Q: The target is a lipocalin-like domain-containing protein from Empedobacter, with this sequence: MVLGSFVVTNAQTESETLNWLQENKPTLDHVNCQAYNLYGDYFEITDDYVKLYNDEKQYCKIYWKDVTKVTTEDNFFYLISNKKVDDKNVQLKMLITNTPARESFVNALRHMVDLKTTIAKSKLF

The starting nanobody, numbered sequentially, is: QVQLVESGGGLVQPGGSLRLSCAASGIIYRLESVGWYRQAPGKQRELVARSSDDGSTNYADSVKGRFTISRDNDKSTVYLQMNSLKPEDTAVYYCNIQFIVADGDILLSSWGQGTQVTVSS

The predicted pose of the binder on its target:
């Protein structure tokens, strides 16, 4: 399996970043919604949100505009929302064991969050 | 986390009645679909009654007219009134609740532990 790298530049657009994330989803070894241990069979990435869902009609959705940070710990990384349940932030816990693939995916996630935050700020003017 | 506790089961004679309760605990933004299922030994779990968030209900043919599902959204509690009980109603009854948390961003499903209903003379 040959997966592309993601190098953040100022020229990469939201659409390019989204397409890269969608093409590189197969590098994910594991995704769960940490607050509820929700393990989805399906992971959807859109221009508005990411969504983990299963055939039992359960889902965990995180809108890009609500993301506060992307953090890393060992082979895991986390997409963390400002939304809370039981005083804990909703977050997706993701695993990529291949280090270059993980670094690229984290960079793409952070770039997507930055683009969505920059767009939101510009609309306030 | 949301936890479900069923109660109200027991041993009853044919023609008798029981009322099952399923109380949800925890922080829930909104209840969605709620329902009761049952499983007799050696059989697959089957739908008994389900109440959708739009107010519609669905009953298994074998219980129509005898069982009534209801709910109290303020208490996050689901009920099953079972009248005219028959031996074939003997099973472990499970509640299932679909609910929303995080302002609509998370939809979950939870099952109760089960309560035994036994109908015998």
């Amino acid at each position: 399996m040959v997966l592309g790298s993601f190098v953040v530049t100022n020229a990469q657009t939201e659409s390019e970043t989204l397409n890269w994330l969608q093409e590189n989803k197969p590098t994910l070894d594991h995704v769960n919604c940490q607050a509820y241990n929700l393990y989805g069979d399906y992971f959807e990435i859109t221009d508005d949100y990411v969504k983990l869902y299963n055939d039992e009609k359960q889902y965990c959705k995180i809108y890009w505009k609500d993301v506060t940070k992307v953090t890393t710990e060992d082979n895991f990384f986390y997409l963390i929302s400002n939304k809370k349940v039981d005083d804990k932030n909703v977050q997706l816990k993701m695993l990529i064991t291949n280090t270059p693939a993980r670094e690229s995916f984290v960079n793409a996630l952070r770039h997507m969050v930055d683009l969505k935050t920059t767009i939101a700020k510009s609309k306030l003017f | 986390q949301v936890q479900l506790v069923e109660s109200g089961g027991g041993l009853v004679q044919p023609g008798g009645s029981l009322r099952l309760s399923c109380a949800a605990s925890g922080i829930i933004y909104r209840l969605e679909s709620v329902g009761w299922y049952r499983q007799a030994p050696g059989k697959q779990r089957e739908l008994v009654a389900r109440s959708s968030d739009d107010g519609s209900t669905n009953y298994a043919d074998s219980v129509k007219g005898r069982f009534t599902i209801s709910r109290d959204n303020d208490k996050s509690t689901v009920y099953l009134q079972m009248n005219s009980l028959k031996p074939e109603d003997t099973a472990v009854y499970y509640c299932n609740i679909q609910f929303i948390v995080a302002d609509g961003d998370i939809l979950l499903s939870s099952w109760g532990q089960g309560t035994q209903v036994t109908v015998s003379s």

A: Every structure and binding outcome discussed here comes from computation, and none is a measurement.

Q: Is L to E at position 107, in the binder's CDR3 loop, a gain-of-affinity mutation?

A: No, predicted affinity falls sharply. The binder's L107 rests against target Y59, and their backbones share a hydrogen bond. The glutamate variant cannot be placed reliably on the target. A short, negatively charged side chain may be a poor cover for that aromatic ring. The starting design remains the running best.

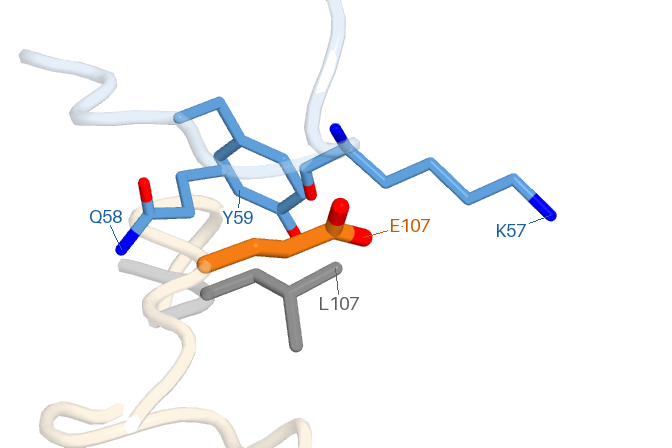
L to E at position 107, overlaid on the earlier pose near target K57, Q58 and Y59, with the old side chain gray, the new one orange and target residues blue. Throughout, dashed lines are the polar contacts of just the one model drawn; the description keeps to bonds found in a majority of the models.

Q: Are V to M at position 101 and L to V at position 108 together favourable for binding?

A: No, they are predicted to be strongly unfavourable. Binder V101 lies against target Y36 and V85, and binder L108 also leans on Y36. No dependable pose emerges for the variant. Both replacements are hydrophobic, so shape may matter here, though either mutation could be responsible.

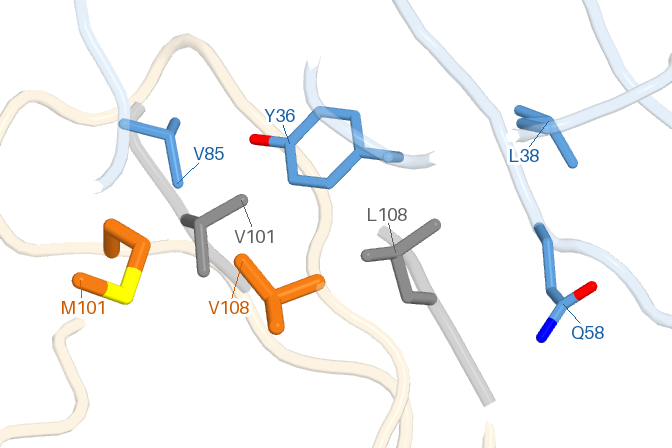
V to M at position 101 and L to V at position 108, with target Y36, L38, Q58 and V85.

Q: Would I to P at position 106 with L to R at position 108 disrupt binding?

A: Yes, modelled binding is badly disrupted, and the pose becomes uncertain. Binder I106 normally nestles among target Y36, C60 and V90, with binder L108 also on Y36. Proline could distort the backbone beside the hydrogen bond at 107, while arginine brings charge to a hydrophobic contact. Their effects cannot be separated.

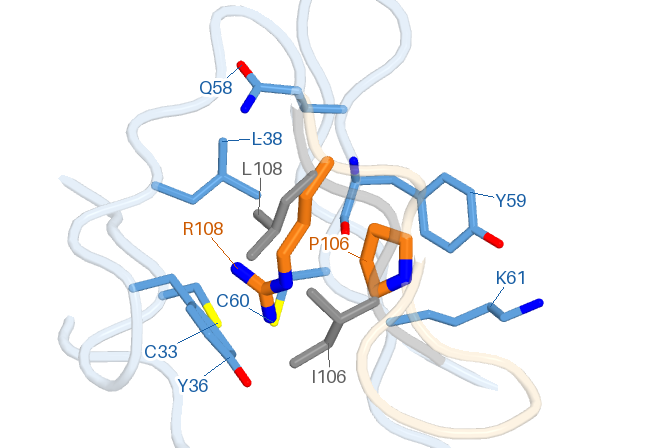
I to P at position 106 and L to R at position 108, overlaid on the earlier pose near target Y36, Q58 and C60.

Q: Is L to K at position 107 with L to I at position 108 expected to increase affinity?

A: Yes, an increase is expected, and this variant becomes the running best. Binder K107 keeps both the backbone hydrogen bond and the packing with target Y59, and also reaches target K57. Binder I108 stays on target Y36. Lysine's long hydrocarbon stem may cover the ring much as leucine does, and isoleucine's branching suits an extended backbone, but neither mutation can take the credit alone.

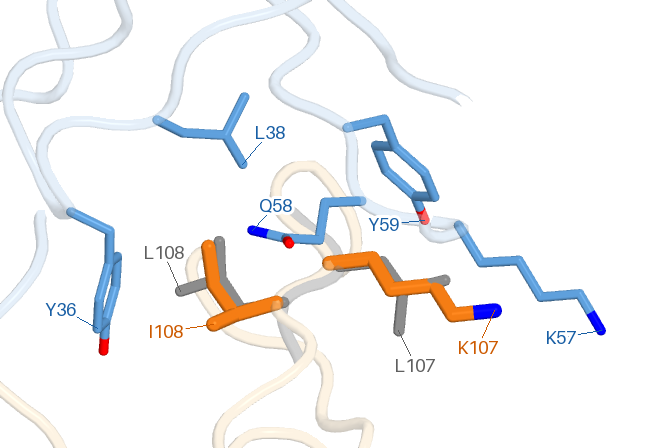
L to K at position 107 and L to I at position 108, with target Y36, K57 and Y59.

Q: Should the variant with D to N at position 103 and D to L at position 105 bind worse than the running best?

A: Yes, far worse in the prediction. Binder D103 touches target K83, while binder D105 forms a salt bridge with K83, lies against target Y63 and hydrogen bonds to target K61 through the backbone. The variant adopts a different pose, where neither new residue holds a stable contact. Removing both negative charges near K83 may be the cause.

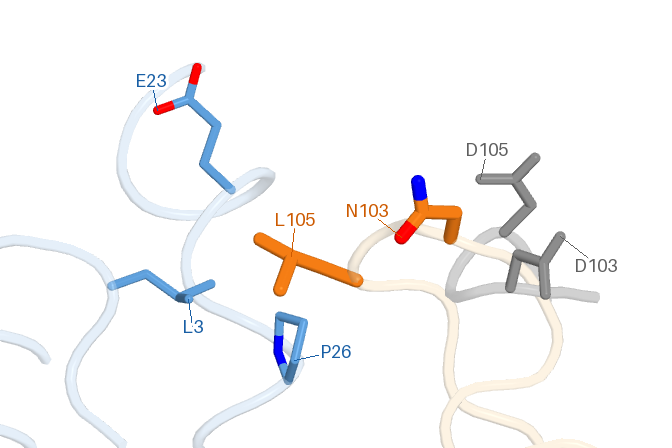
D to N at position 103 and D to L at position 105, with the old binder overlaid on the new pose near target L3, E23 and P26.

Q: Does G to D at position 104 with I to L at position 108 bring a gain in affinity?

A: No, predicted affinity drops. Binder position 104 keeps its backbone hydrogen bond to target Y59, and position 108 stays on target Y36. Binder Q98 even gains contact with target K57, and binder D103 a salt bridge with target K83, so the contacts do not explain the drop. Glycine's backbone freedom or isoleucine's shape may be missed.

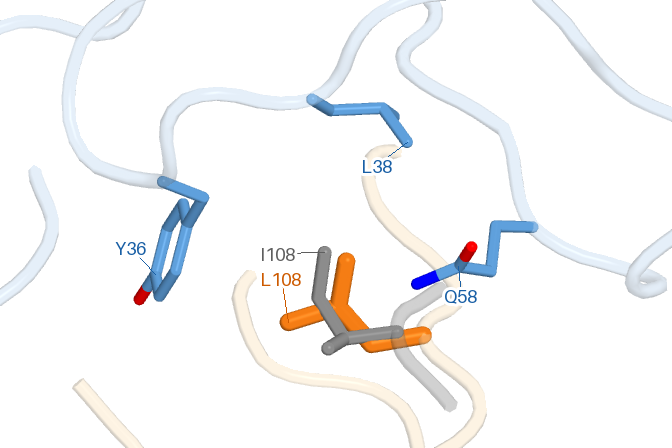
I to L at position 108, with target Y36, L38 and Q58.

Q: Is A to G at position 102 a favourable change?

A: No, it is computed to be unfavourable. Binder A102 only grazes target K83, K84, V85 and V90, and glycine grazes just K84 and V85. Further along, binder D105 loses its contact with target Y63 and its salt bridge with K83. A more flexible loop may hold its neighbours less firmly in place.

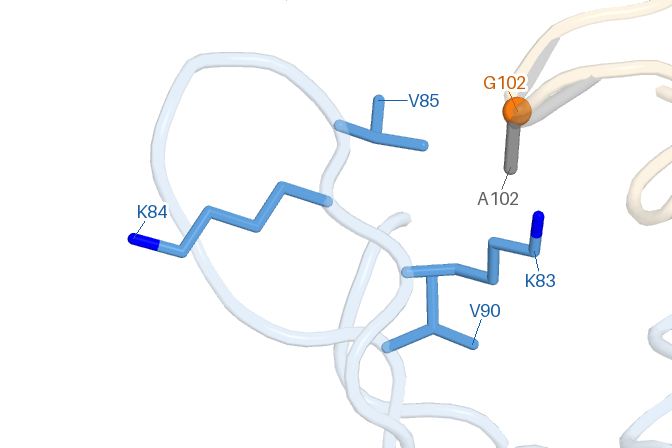
A to G at position 102, with target K83, K84, V85 and V90.

Q: Would A to Y at position 102 disrupt binding?

A: Yes, the model indicates severe disruption. Where alanine makes only glancing contact, tyrosine presses against target K83 and K84 and hydrogen bonds to the K84 backbone. However, binder V101 comes away from target Y36. Accommodating the large ring may shift the loop at a cost that the new contacts do not repay.

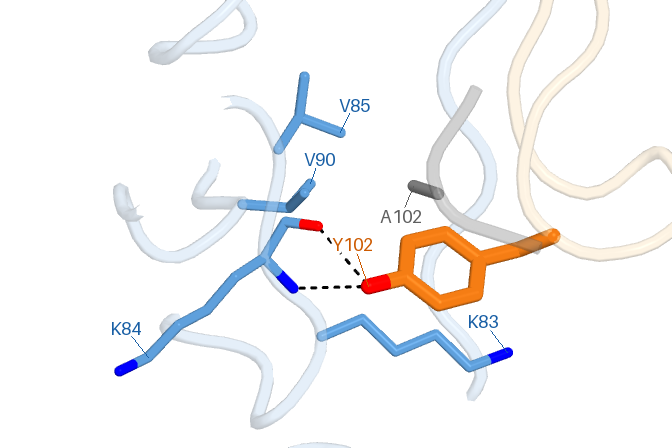
A to Y at position 102, with target K83, K84, V85 and V90.

Q: Is V to Q at position 101 expected to raise affinity?

A: No, a large decrease is expected. Binder V101 sits between target Y36 and V85, and with glutamine there is no trustworthy pose. A longer side chain ending in a polar amide probably suits that hydrophobic spot poorly. This single mutation shows that position 101 is sensitive in its own right.

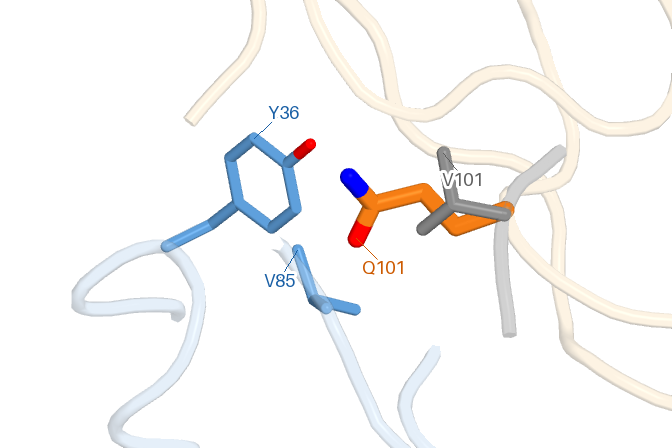
V to Q at position 101, overlaid on the earlier pose near target Y36 and V85.

Q: Should the variant with A to L at position 102 bind worse than the running best?

A: No, it is predicted to bind about as well. Leucine turns alanine's light touch on target V85 into firmer packing, while binder Q1, in the framework, loses a backbone hydrogen bond to target D86. The position seems to accept an aliphatic side chain more readily than glycine or tyrosine. The running best keeps alanine.

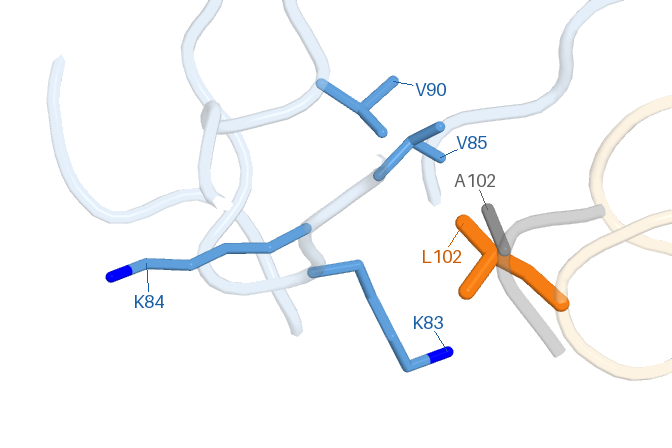
A to L at position 102, with target K83, K84, V85 and V90.

Q: Is Q to Y at position 98 with I to Y at position 108 a gain-of-affinity pair?

A: No, computed affinity is much lower. Binder Q98 just brushes target K57, and binder I108 rests on target Y36. With both tyrosines, the model finds no convincing placement. The rings may crowd the interface, but it is unclear whether one or both are at fault.

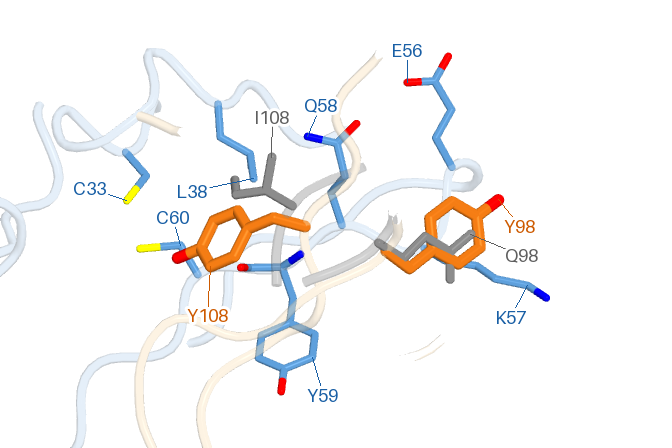
Q to Y at position 98 and I to Y at position 108, overlaid on the earlier pose near target L38, K57 and Q58.

Q: Are K to Q at position 107 and I to L at position 108 favourable together?

A: No, the prediction is unfavourable. Binder Q107 keeps the packing and backbone hydrogen bond with target Y59, and trades lysine's packing on target K57 for a hydrogen bond to that residue's backbone. Binder L108 still meets target Y36. Both variants that restore leucine at 108 fare worse, which hints at a preference for isoleucine, though each carries another mutation.

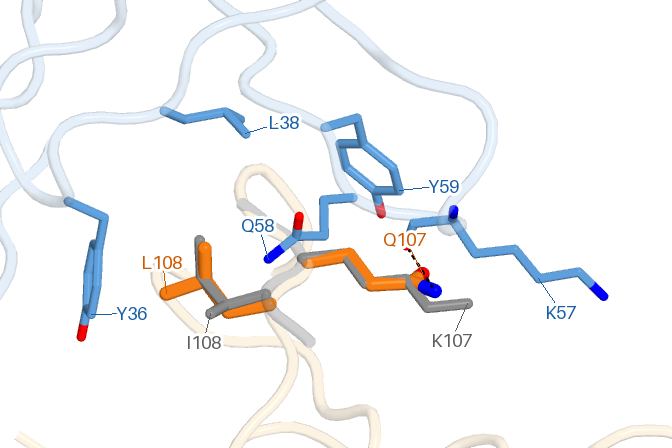
K to Q at position 107 and I to L at position 108, with target Y36, K57 and Y59.

Q: Would D to L at position 105, on its own, disrupt binding?

A: No, predicted binding looks undisturbed. Leucine keeps the backbone hydrogen bond with target K61 and lies against target K61, Y63 and K83. It gives up aspartate's salt bridge with K83 but also removes a negative charge near target D66, and these effects may balance. The earlier loss with both aspartates replaced therefore points to binder position 103, or to the combination. The running best keeps D105.

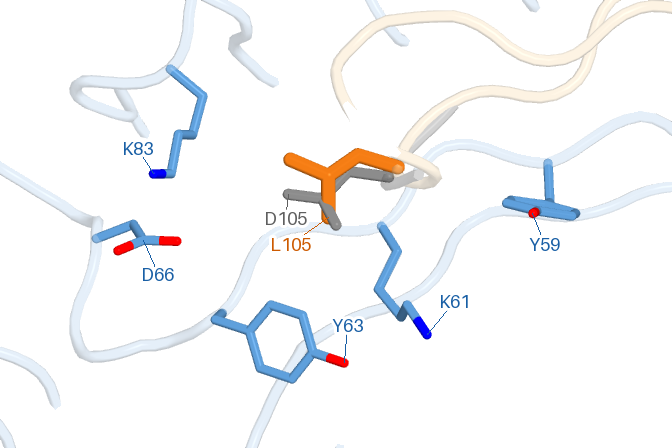
D to L at position 105, with target K61, Y63, D66 and K83.

Q: Is S to H at position 109 expected to increase affinity?

A: No, a decrease is expected. Binder S109 rests against target Q58, whereas histidine touches and hydrogen bonds to both target E56 and Q58. These added contacts do not account for the result. One possibility is that burying more polar groups costs more in lost hydration than the new bonds return.

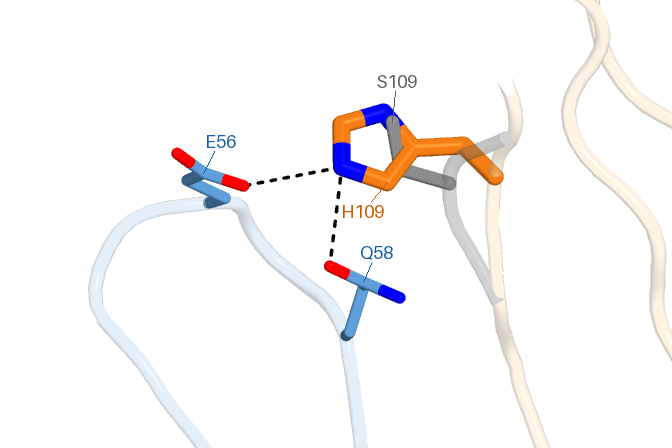
S to H at position 109, with target E56 and Q58.

Q: Should the variant with D to Q at position 105 and K to W at position 107 bind worse than the running best?

A: Yes, it is modelled to bind far worse, with no reliable pose. Binder D105 and K107 pair through their backbones with target K61 and Y59, along one strand. Since 105 tolerates leucine, bulky tryptophan beside target K57 and Y59 is a plausible culprit, but glutamine cannot be cleared.

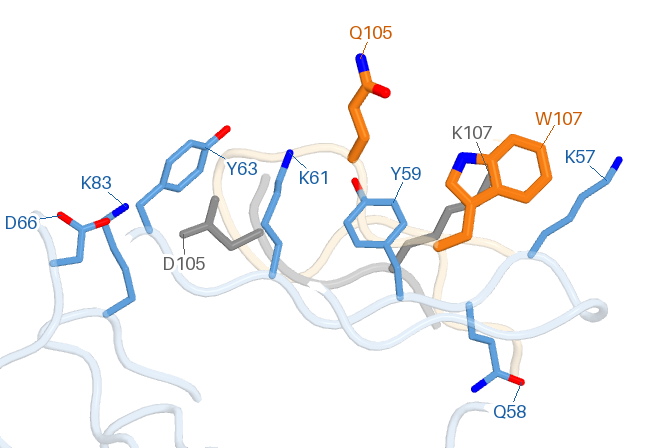
D to Q at position 105 and K to W at position 107, overlaid on the earlier pose near target K57, Y59, K61 and K83.

Q: Does V to W at position 101 with G to V at position 104 give a gain in affinity?

A: No, predicted affinity falls steeply, and the binder's placement is unresolved. Tryptophan may overfill the space binder V101 occupies by target Y36 and V85. Valine may restrict the backbone where binder G104 hydrogen bonds to target Y59. Either could be enough.

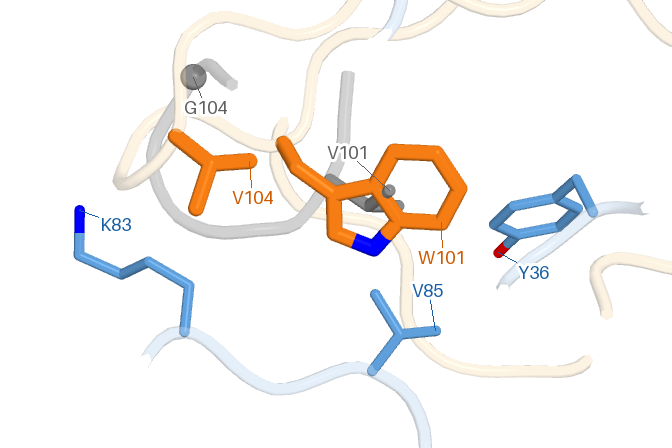
V to W at position 101 and G to V at position 104, overlaid on the earlier pose near target Y36, K83 and V85.

Q: Is I to Y at position 100 favourable for binding?

A: Yes, it is predicted to be favourable, and the variant becomes the running best. Binder I100 hardly reaches target Y59, while tyrosine packs against it. Binder D103 also gains a salt bridge with target K83, and binder S109 a backbone hydrogen bond to target Q58. The larger aromatic surface probably fills unused space and steadies the loop.

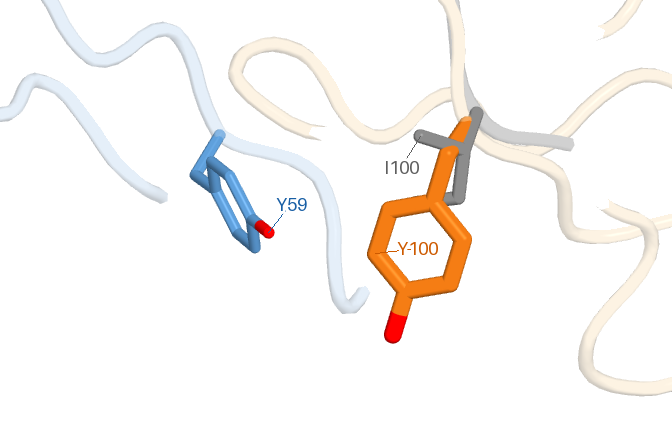
I to Y at position 100, with target Y59.

Q: Would G to D at position 104, alone in this new background, disrupt binding?

A: Yes, computed binding suffers heavily. The backbone hydrogen bond to target Y59 survives, but binder V2 loses its backbone hydrogen bond to target Y36, binder F99 leaves that ring, and binder D103 no longer packs against target K83. Glycine may allow a bend that other residues resist, which would fit every variant at this position.

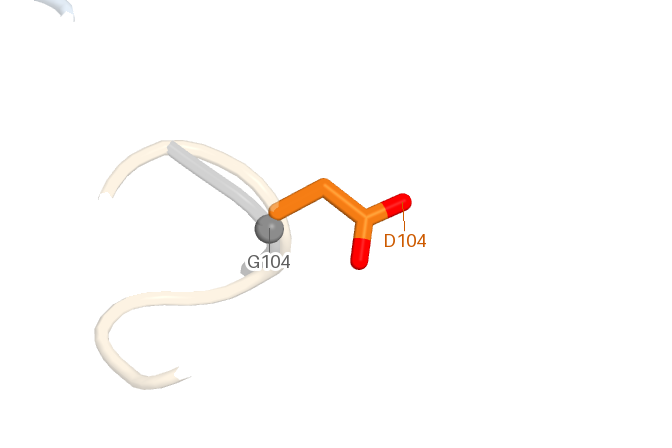
G to D at position 104, with no target residue near enough to be drawn.

Q: Which design is best overall?

A: It is the one carrying I to Y at position 100, L to K at position 107 and L to I at position 108. It is predicted to bind far better than the starting design, with moderate confidence in the interface. Its sequence is: QVQLVESGGGLVQPGGSLRLSCAASGIIYRLESVGWYRQAPGKQRELVARSSDDGSTNYADSVKGRFTISRDNDKSTVYLQMNSLKPEDTAVYYCNIQFYVADGDIKISSWGQGTQVTVSS

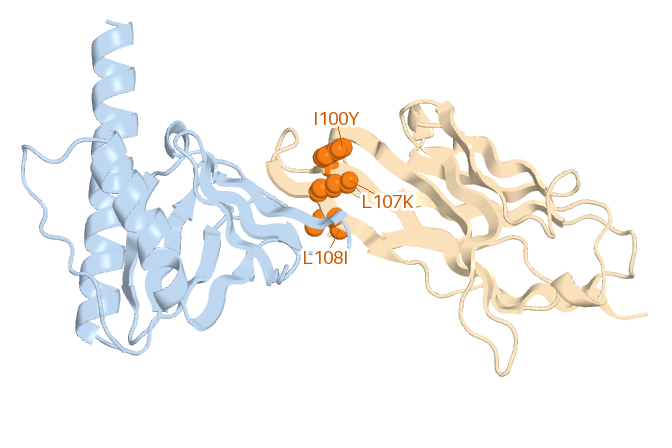
The whole final complex, with the target pale blue, the binder pale orange and the side chains that differ from the start as orange spheres.

Q: What does this target want from a binder?

A: The predictions favour a CDR3 that runs along the target's strand from K57 to K61, with backbone hydrogen bonds from binder positions 104, 105, 107 and 109. Around it they favour compact hydrophobic side chains: V101 against target V85, I106 against C60 and V90, and I108 against Y36, which binder F99 and the amino terminus also contact. Target Y59 suits an aromatic ring at binder position 100 and a long stem at 107, where lysine does well alongside I108. Binder D103 appears worth keeping near target K83, while 105 accepts aspartate or leucine, and 102 alanine or leucine.

The predictions argue against replacing binder G104, and against glutamine at 101, glycine or tyrosine at 102, glutamate at 107 and histidine at 109. Removing both aspartates at 103 and 105 also fares badly. So do bulky rings at 98, 101, 107 and 108 and proline at 106, although those appear only alongside other mutations. Added contacts seem to help only when the rest of the loop keeps its fit.